# Fitting a helical minibinder to BolA

The chemical problem at this site on the cell division protein BolA was its mixed surface. Charged and polar side chains such as R42, Q46 and K54 shared a helical face with V43, Y50 and I57. Beside them lay strands and glycine-containing loops that offered histidines and backbone groups. A binder had to cover the greasy parts while leaving the polar ones with partners.

Target sequence: MTSEEIEQLVQDSLDLAEVRVSLEGGHASVIAVSERFADMSRVKKQQLVYGPLKPMITSGELHAVSIKTYTPVEWQRQKKLGMLS

Starting binder, 93 residues: DKILEKILDKLEKEFDKIQKEINDSLSKLKKKGDKGKKAKEYTEFYEILKKKILDFIEYYKKSNSPYKKDVIEFLKFLLERIELILERLKKLQ

Here is the predicted structure of the unmutated complex.
Amino acid sequence: MTSEEIEQLVQDSLDLAEVRVSLEGGHASVIAVSERFADMSRVKKQQLVYGPLKPMITSGELHAVSIKTYTPVEWQRQKKLGMLS
Amino acid sequence: DKILEKILDKLEKEFDKIQKEINDSLSKLKKKGDKGKKAKEYTEFYEILKKKILDFIEYYKKSNSPYKKDVIEFLKFLLERIELILERLKKLQ
């Protein structure tokens, strides 16, 4: 399974503005961007993104998942901080 | 809310670090039998971690922390994630 396939799975399951996935072996690092996250608790945002990934964890295609969620404004800030560091 | 976010960031970072270390250890092993042995060791580790998380939940339930509800919710989510990891590790054994 490729990072692009995981991105597409999450995107198809959730109507998000942007999804980015990085794979290292069986560890997927997921970045999800949506205005929906503005009014959600930290746990609810992660649960929402984790849901589509559960079958891949139980099947053994993924060993672990790390999830970061942002609103579009937060994501733009995060990108600027990465450029300045 | 800065204090809450620092607490949750620390918990998340420690959990992610554990997952990464274990994933790296498993991915280095090529033989099925070696992966099975390590999967058994990591199952025992995650059972211990689960018990520690349950202890933290009980600690926060008894506390007067203004953050206890959010911290407990996050810890319960970590337990759910651990249960799926344990199911997968059993398949490797």
């Amino acid at each position: 399974m490729t990072s692009e396939e995981i991105e597409q799975l999450v995107q198809d399951s959730l109507d998000l503005a942007e999804v980015r996935v990085s794979l290292e072996g069986g560890h997927a690092s997921v970045i999800a961007v949506s205005e929906r996250f503005a009014d959600m608790s930290r746990v609810k945002k992660q649960q929402l993104v984790y849901g589509p990934l559960k079958p891949m964890i139980t099947s053994g295609e993924l060993h672990a998942v790390s999830i970061k969620t942002y609103t579009p404004v937060e994501w733009q800030r995060q990108k600027k901080l990465g450029m300045l560091s | 809310d800065k204090i809450l976010e620092k607490i949750l960031d620390k918990l998340e970072k420690e959990f992610d670090k554990i997952q990464k270390e274990i994933n790296d250890s498993l991915s280095k092993l090529k033989k099925k039998g070696d992966k099975g042995k390590k999967a058994k060791e990591y199952t025992e580790f995650y059972e211990i971690l689960k018990k520690k998380i349950l202890d933290f939940i009980e600690y926060y339930k008894k506390s007067n922390s203004p953050y206890k509800k959010d911290v407990i919710e996050f810890l319960k989510f970590l337990l759910e994630r651990i249960e799926l990891i344990l199911e997968r590790l059993k398949k490797l054994q």

The binder met BolA through its first and third helices. All structures and binding outcomes here came from computation, and none was measured. Each mutant was built on the current lead and compared with it.

## The helical face and its margins

The first mutant combined F to H at position 77 with E to A at position 87, and the pair was predicted to be harmless. Like the original F77, the histidine lay against BolA's Q46, Q47 and Y50, and it also reached V43, so another flat ring seemed able to fill this spot. The binder's E87 had only grazed the target's T58, leaving little for alanine to lose. The starting design remained the current lead.

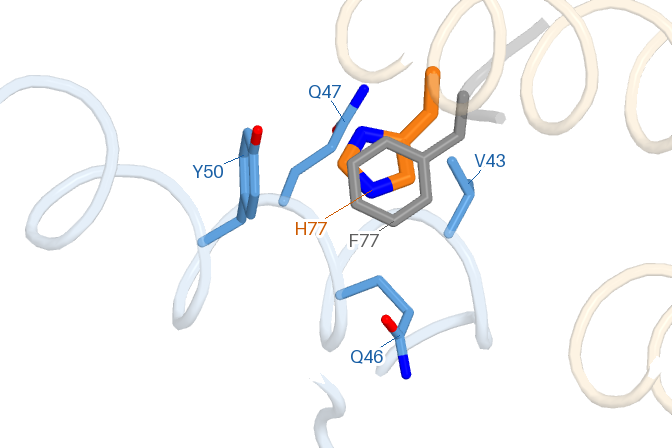
F to H at position 77 beside BolA's V43, Q46, Q47 and Y50, with the old side chain gray, the new one orange and target residues blue. Throughout, dashed lines are the polar contacts of just the one model drawn; the discussion ignores those that don't recur across predictions.

Predicted affinity rose with E to D at position 12 and D to R at position 24, and this mutant became the current lead. The shorter acid kept the salt bridge to BolA's R42 and the hydrogen bond to Q46. The binder's R24 brushed the target's E24, where aspartate had made no lasting contact, and its K20 settled against the target's H27. Replacing a negative charge near a glutamate may have helped, though the edits were not separated here.

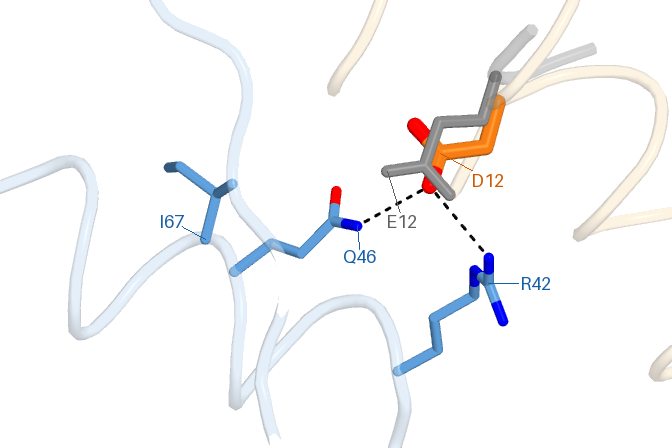
E to D at position 12, with BolA's R42, Q46 and I67.

N to F at position 23, together with L to Y at position 84, was predicted to be harmful. Phenylalanine traded a hydrogen bond to the backbone of BolA's E24 for packing against H27 and H63. On the third helix, tyrosine kept leucine's contact with the target's I57 but lost Y50 and K54. Either ring could have been too bulky, and both edits were dropped.

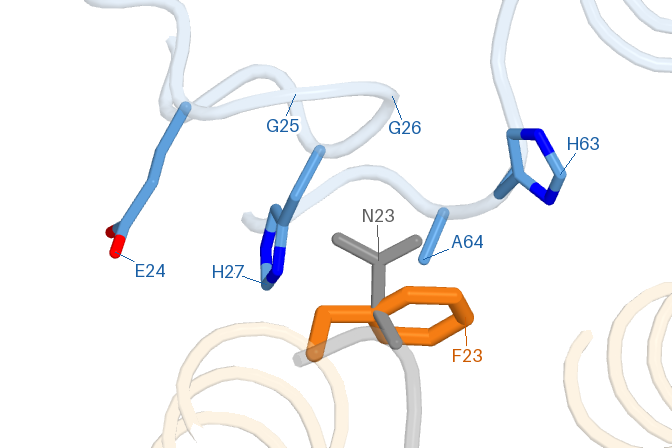
N to F at position 23, with BolA's E24 through H27, H63 and A64.

With L to F at position 8 and E to M at position 80, predicted affinity fell sharply. Position 8 still leaned on BolA's R42. Methionine packed against the target's Y50 and K54 but could not keep glutamate's salt bridge to that lysine. Hydrogen bonds to the target's Q46 and V65 backbone also vanished, suggesting a disturbance beyond the edited positions. The pair was discarded.

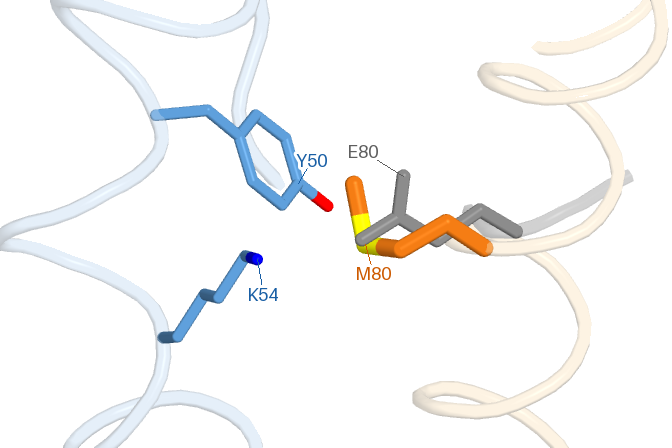
E to M at position 80, with BolA's Y50 and K54.

On its own, E to Y at position 73 was predicted to be harmful and was not kept. Tyrosine preserved the packing against BolA's V43 and added packing and a hydrogen bond at Q47, so the contacts did not explain the result. Possibly an acid better suited the neighborhood of the target's positively charged K44.

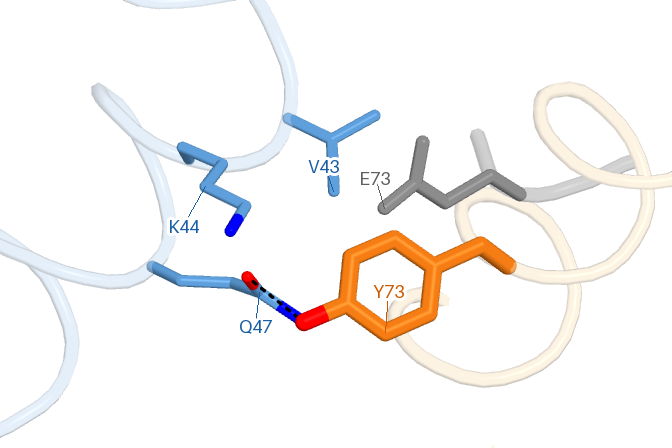
E to Y at position 73, with BolA's V43, K44 and Q47.

Predicted affinity fell when the only edit was F to L at position 77, so phenylalanine stayed. Leucine touched BolA's V43 and Q46 but no longer reached Q47 or Y50. The binder's R81 also switched its hydrogen bond from the target's V65 backbone to Q46. A branched side chain apparently could not span the surface that phenylalanine and histidine had both covered.

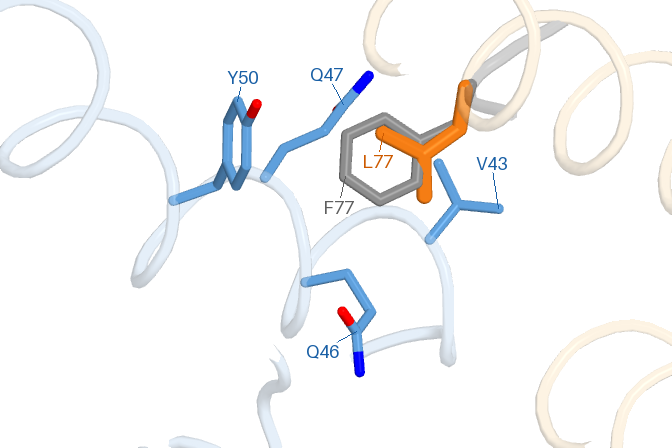
F to L at position 77, with BolA's V43, Q46, Q47 and Y50.

## The loops around H27 and H63

The single edit N to T at position 23 was predicted to be helpful, and the mutant took over as the current lead. Asparagine's hydrogen bond to the backbone of BolA's E24 gave way to packing against G26, H27 and H63. Threonine's compact, branched shape probably nestled against these loops, which would have mattered more than the lost bond.

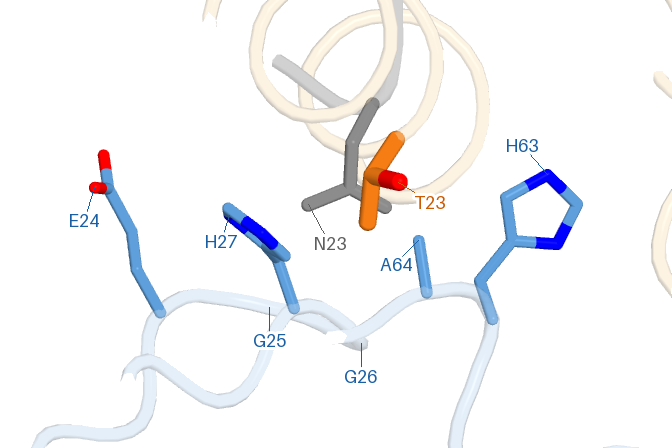
N to T at position 23, with BolA's E24 through H27, H63 and A64.

D to N at position 16 and R to Q at position 88 raised predicted affinity and were carried into the current lead. Asparagine engaged BolA's S66 just as aspartate had. Arginine had rested on the target's G60, while glutamine kept that contact and hydrogen bonded to the backbone of I57, L62 and H63, as well as the H63 side chain. An amide can both donate and accept hydrogen bonds, which may have suited this loop, although the gain belonged to the pair.

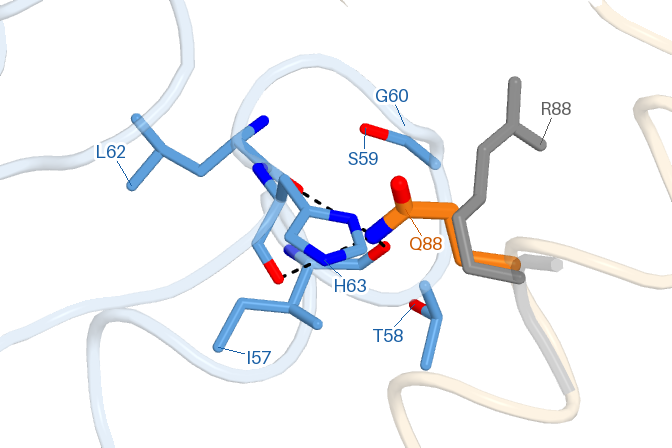
R to Q at position 88, with BolA's I57 through G60, L62 and H63.

The mutant carrying K to L at position 20 and L to K at position 78 was predicted to be harmful and was set aside. Leucine took over lysine's packing on BolA's H27. The new K78 hydrogen bonded to the target's Q46 from a position that had made no stable contact. Meanwhile, the binder's T23 lost H63, L84 lost Y50, and Q88 lost the L62 backbone. The new bond may have come at the expense of the wider fit.

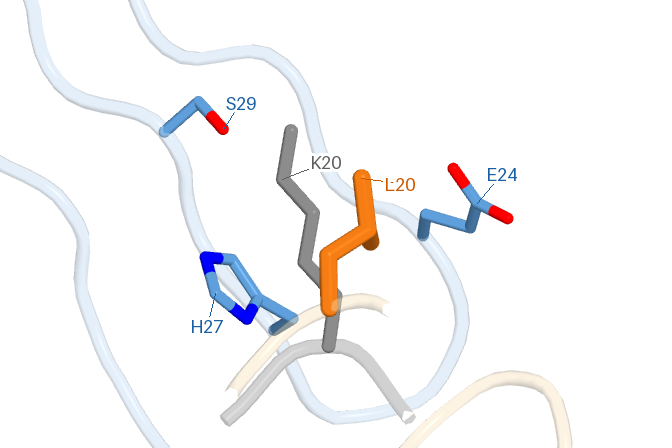
K to L at position 20, with BolA's E24, H27 and S29.

S to H at position 27 left predicted affinity about where it was. The binder's serine had only skimmed BolA's G25, and histidine packed against it. A glycine offers little surface to bury, which may be why the closer contact earned nothing. The current lead stood.

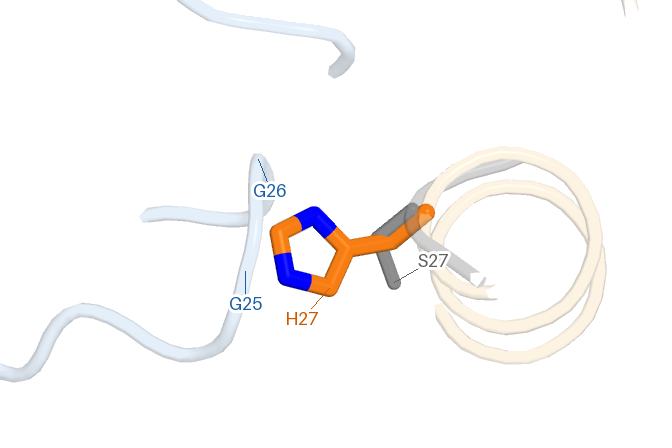
S to H at binder position 27, with BolA's G25 and G26.

## The strands and the neighboring helical face

Pairing S to Q at position 27 with R to Q at position 81 was predicted to be harmless, though it did not displace the current lead. The first glutamine also rested on BolA's G25. The second kept arginine's packing on the target's Y50 but dropped its hydrogen bond to the V65 backbone. That bond therefore looked dispensable, at least in this combination.

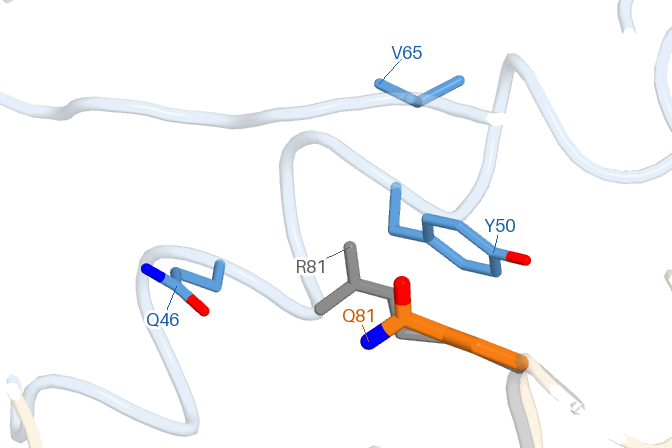
R to Q at position 81, with BolA's Q46, Y50 and V65.

Reverting D to E at position 12 made no clear difference to predicted affinity, and aspartate stayed. Both acids formed the salt bridge with BolA's R42, and glutamate restored a hydrogen bond to Q46 that the current lead had by then lost. Chain length seemed unimportant, hinting that the earlier gain had owed more to the binder's R24.

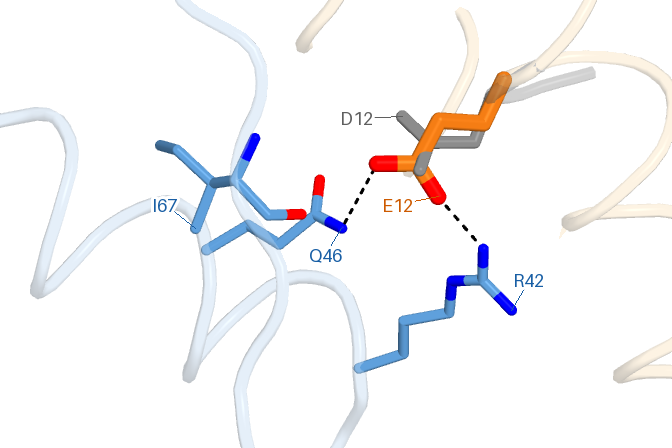
D to E at position 12, with BolA's R42, Q46 and I67.

K to R at position 20 plus L to E at position 92 was also predicted to be harmless, and neither was adopted. Arginine kept the contact with BolA's H27 while adding a salt bridge to E24 and a hydrogen bond to S29. Position 92 stayed clear of the target either way. Losses elsewhere, including the salt bridge from the binder's E73 to the target's K44, may have offset the additions.

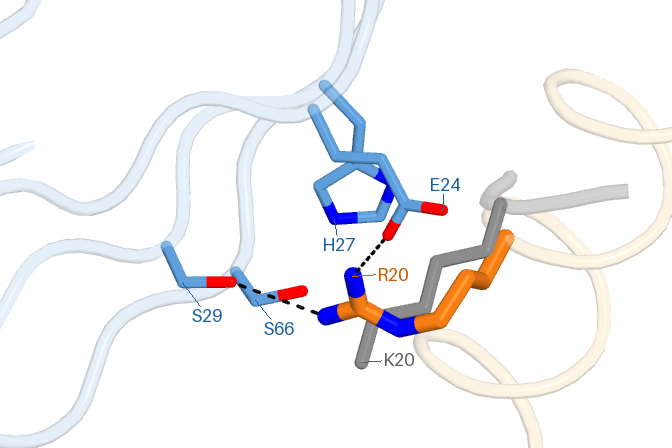
K to R at position 20, with BolA's E24, H27, S29 and S66.

Predicted affinity dropped steeply with T to E at position 23, which was rejected. Glutamate packed along BolA's G25, G26 and H27 and hydrogen bonded to the G26 backbone and H63. However, threonine's packing on H63 was gone, as was the bond from the binder's Q88 to the target's L62 backbone. Confining a longer, charged side chain near the target's E24 probably cost more than the new bonds repaid.

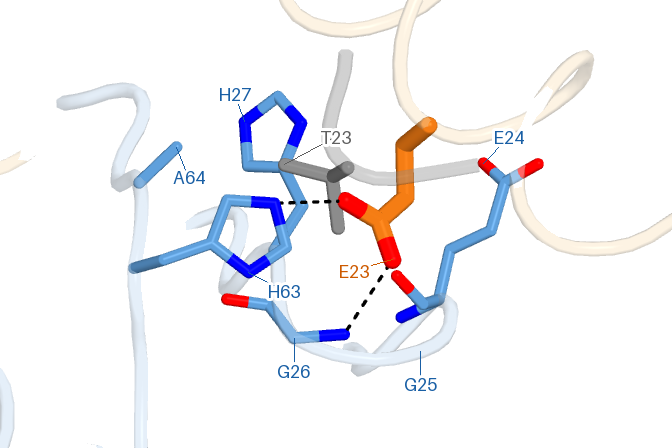
T to E at position 23, with BolA's E24 through H27, H63 and A64.

Together, N to H at position 16 and R to L at position 81 were predicted to be very harmful. Histidine abandoned BolA's S66 for the V65 backbone, while leucine kept Y50 but could not bond to V65. The binder's E73, L84 and Q88 lost contacts too. Glutamine at 81 had given up the same V65 bond without evident cost, so losing S66 or putting a nonpolar group at 81 seemed likelier causes. Neither edit survived.

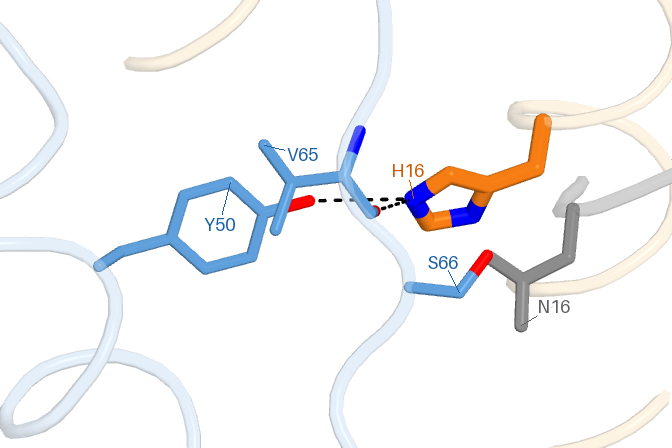
N to H at position 16, with BolA's Y50, V65 and S66.

## The patches around H63 and Y50

K to L at position 20 returned alongside I to V at position 85, and predicted affinity held level, leaving the current lead in place. Leucine again lay on BolA's H27, and valine packed against H63, which isoleucine had only brushed. Since leucine at 20 was tolerated here, lysine at 78 became the stronger suspect in the earlier pairing.

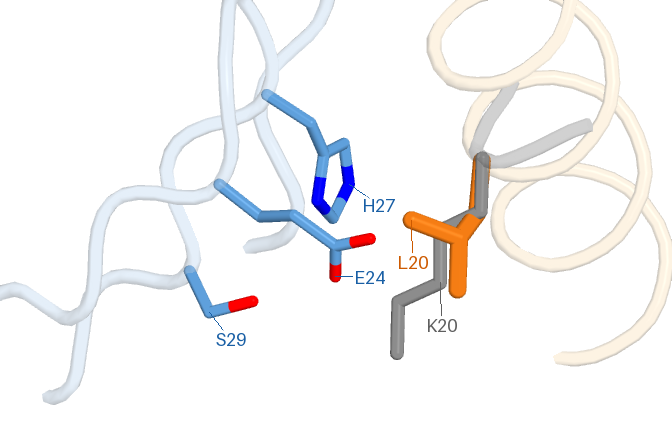
K to L at position 20, with BolA's E24, H27 and S29.

F to Y at position 77 with L to I at position 84 lowered predicted affinity, and both were dropped. Tyrosine stayed against BolA's Q46 and Q47 and hydrogen bonded to Q46, but it lost Y50, as leucine at 77 had. Isoleucine kept the target's Y50 and K54 while exchanging T58 for I57. The pattern suggested that position 77 needed to reach Y50, though isoleucine may have shared the blame.

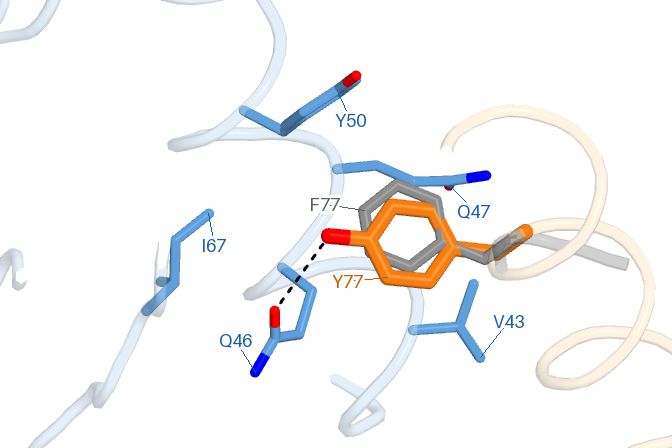
F to Y at position 77, with BolA's V43, Q46, Q47, Y50 and I67.

L to H at position 26 was predicted to be harmless but brought no gain, so it was not kept. Leucine had made only glancing contact with BolA's H63, and histidine made no steady contact at all. The binder's T23 and Q88 lost some loop contacts, and why that carried no clear cost was unexplained.

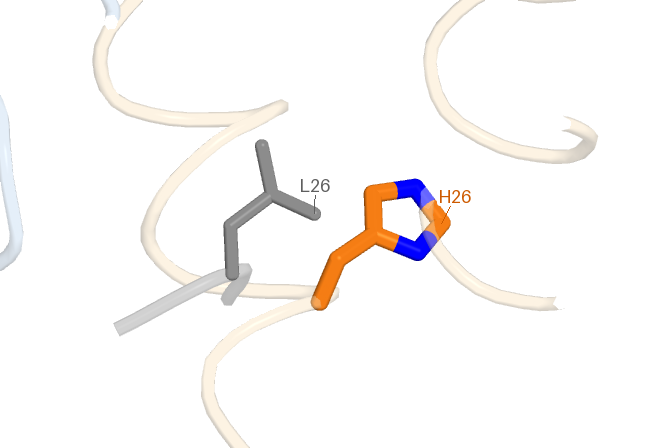
L to H at position 26, with the old binder laid onto the new pose and no target residue close enough to draw.

## What BolA wanted from a binder

The best design carried D12, N16, T23, R24 and Q88 in place of the starting residues. Its predicted binding was far better than the starting design's, and its interface was modelled with confidence.

Final sequence: DKILEKILDKLDKEFNKIQKEITRSLSKLKKKGDKGKKAKEYTEFYEILKKKILDFIEYYKKSNSPYKKDVIEFLKFLLERIELILEQLKKLQ

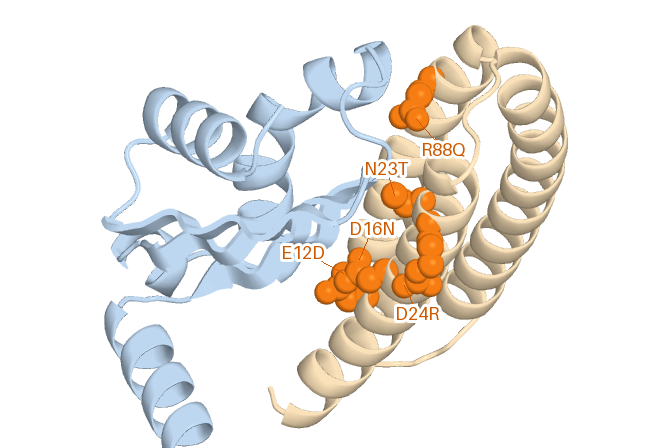
The whole final complex, with BolA pale blue, the binder pale orange and side chains that differ from the start as orange spheres.

The predictions favored complementary charges around a packed center. The binder's E5, D9 and D12 paired with BolA's R42, and either acid served at 12. Its E73 met the target's K44, E80 met K54, and R24 met E24. In the center, the binder's F74 covered V43, while F77 and L84 lay against Y50. Position 77 did best with a ring that reached that tyrosine, and both replacements for leucine at 84 came in mutants with lower predicted affinity.

Along the strands and loops, the predictions favored modest, uncharged polar side chains: N16 against BolA's S66, T23 against G26, H27 and H63, and Q88 bonding to the backbone around G60. Binder positions 20, 26, 27 and 92 tolerated change but offered no clear gain.

The clearest things to avoid were glutamate at 23, tyrosine at 73 and leucine at 77, each predicted to be harmful alone. The pairs F8 with M80 and H16 with L81 carried large predicted penalties. On this surface, extra contacts often failed to raise predicted affinity, particularly when existing ones were disturbed.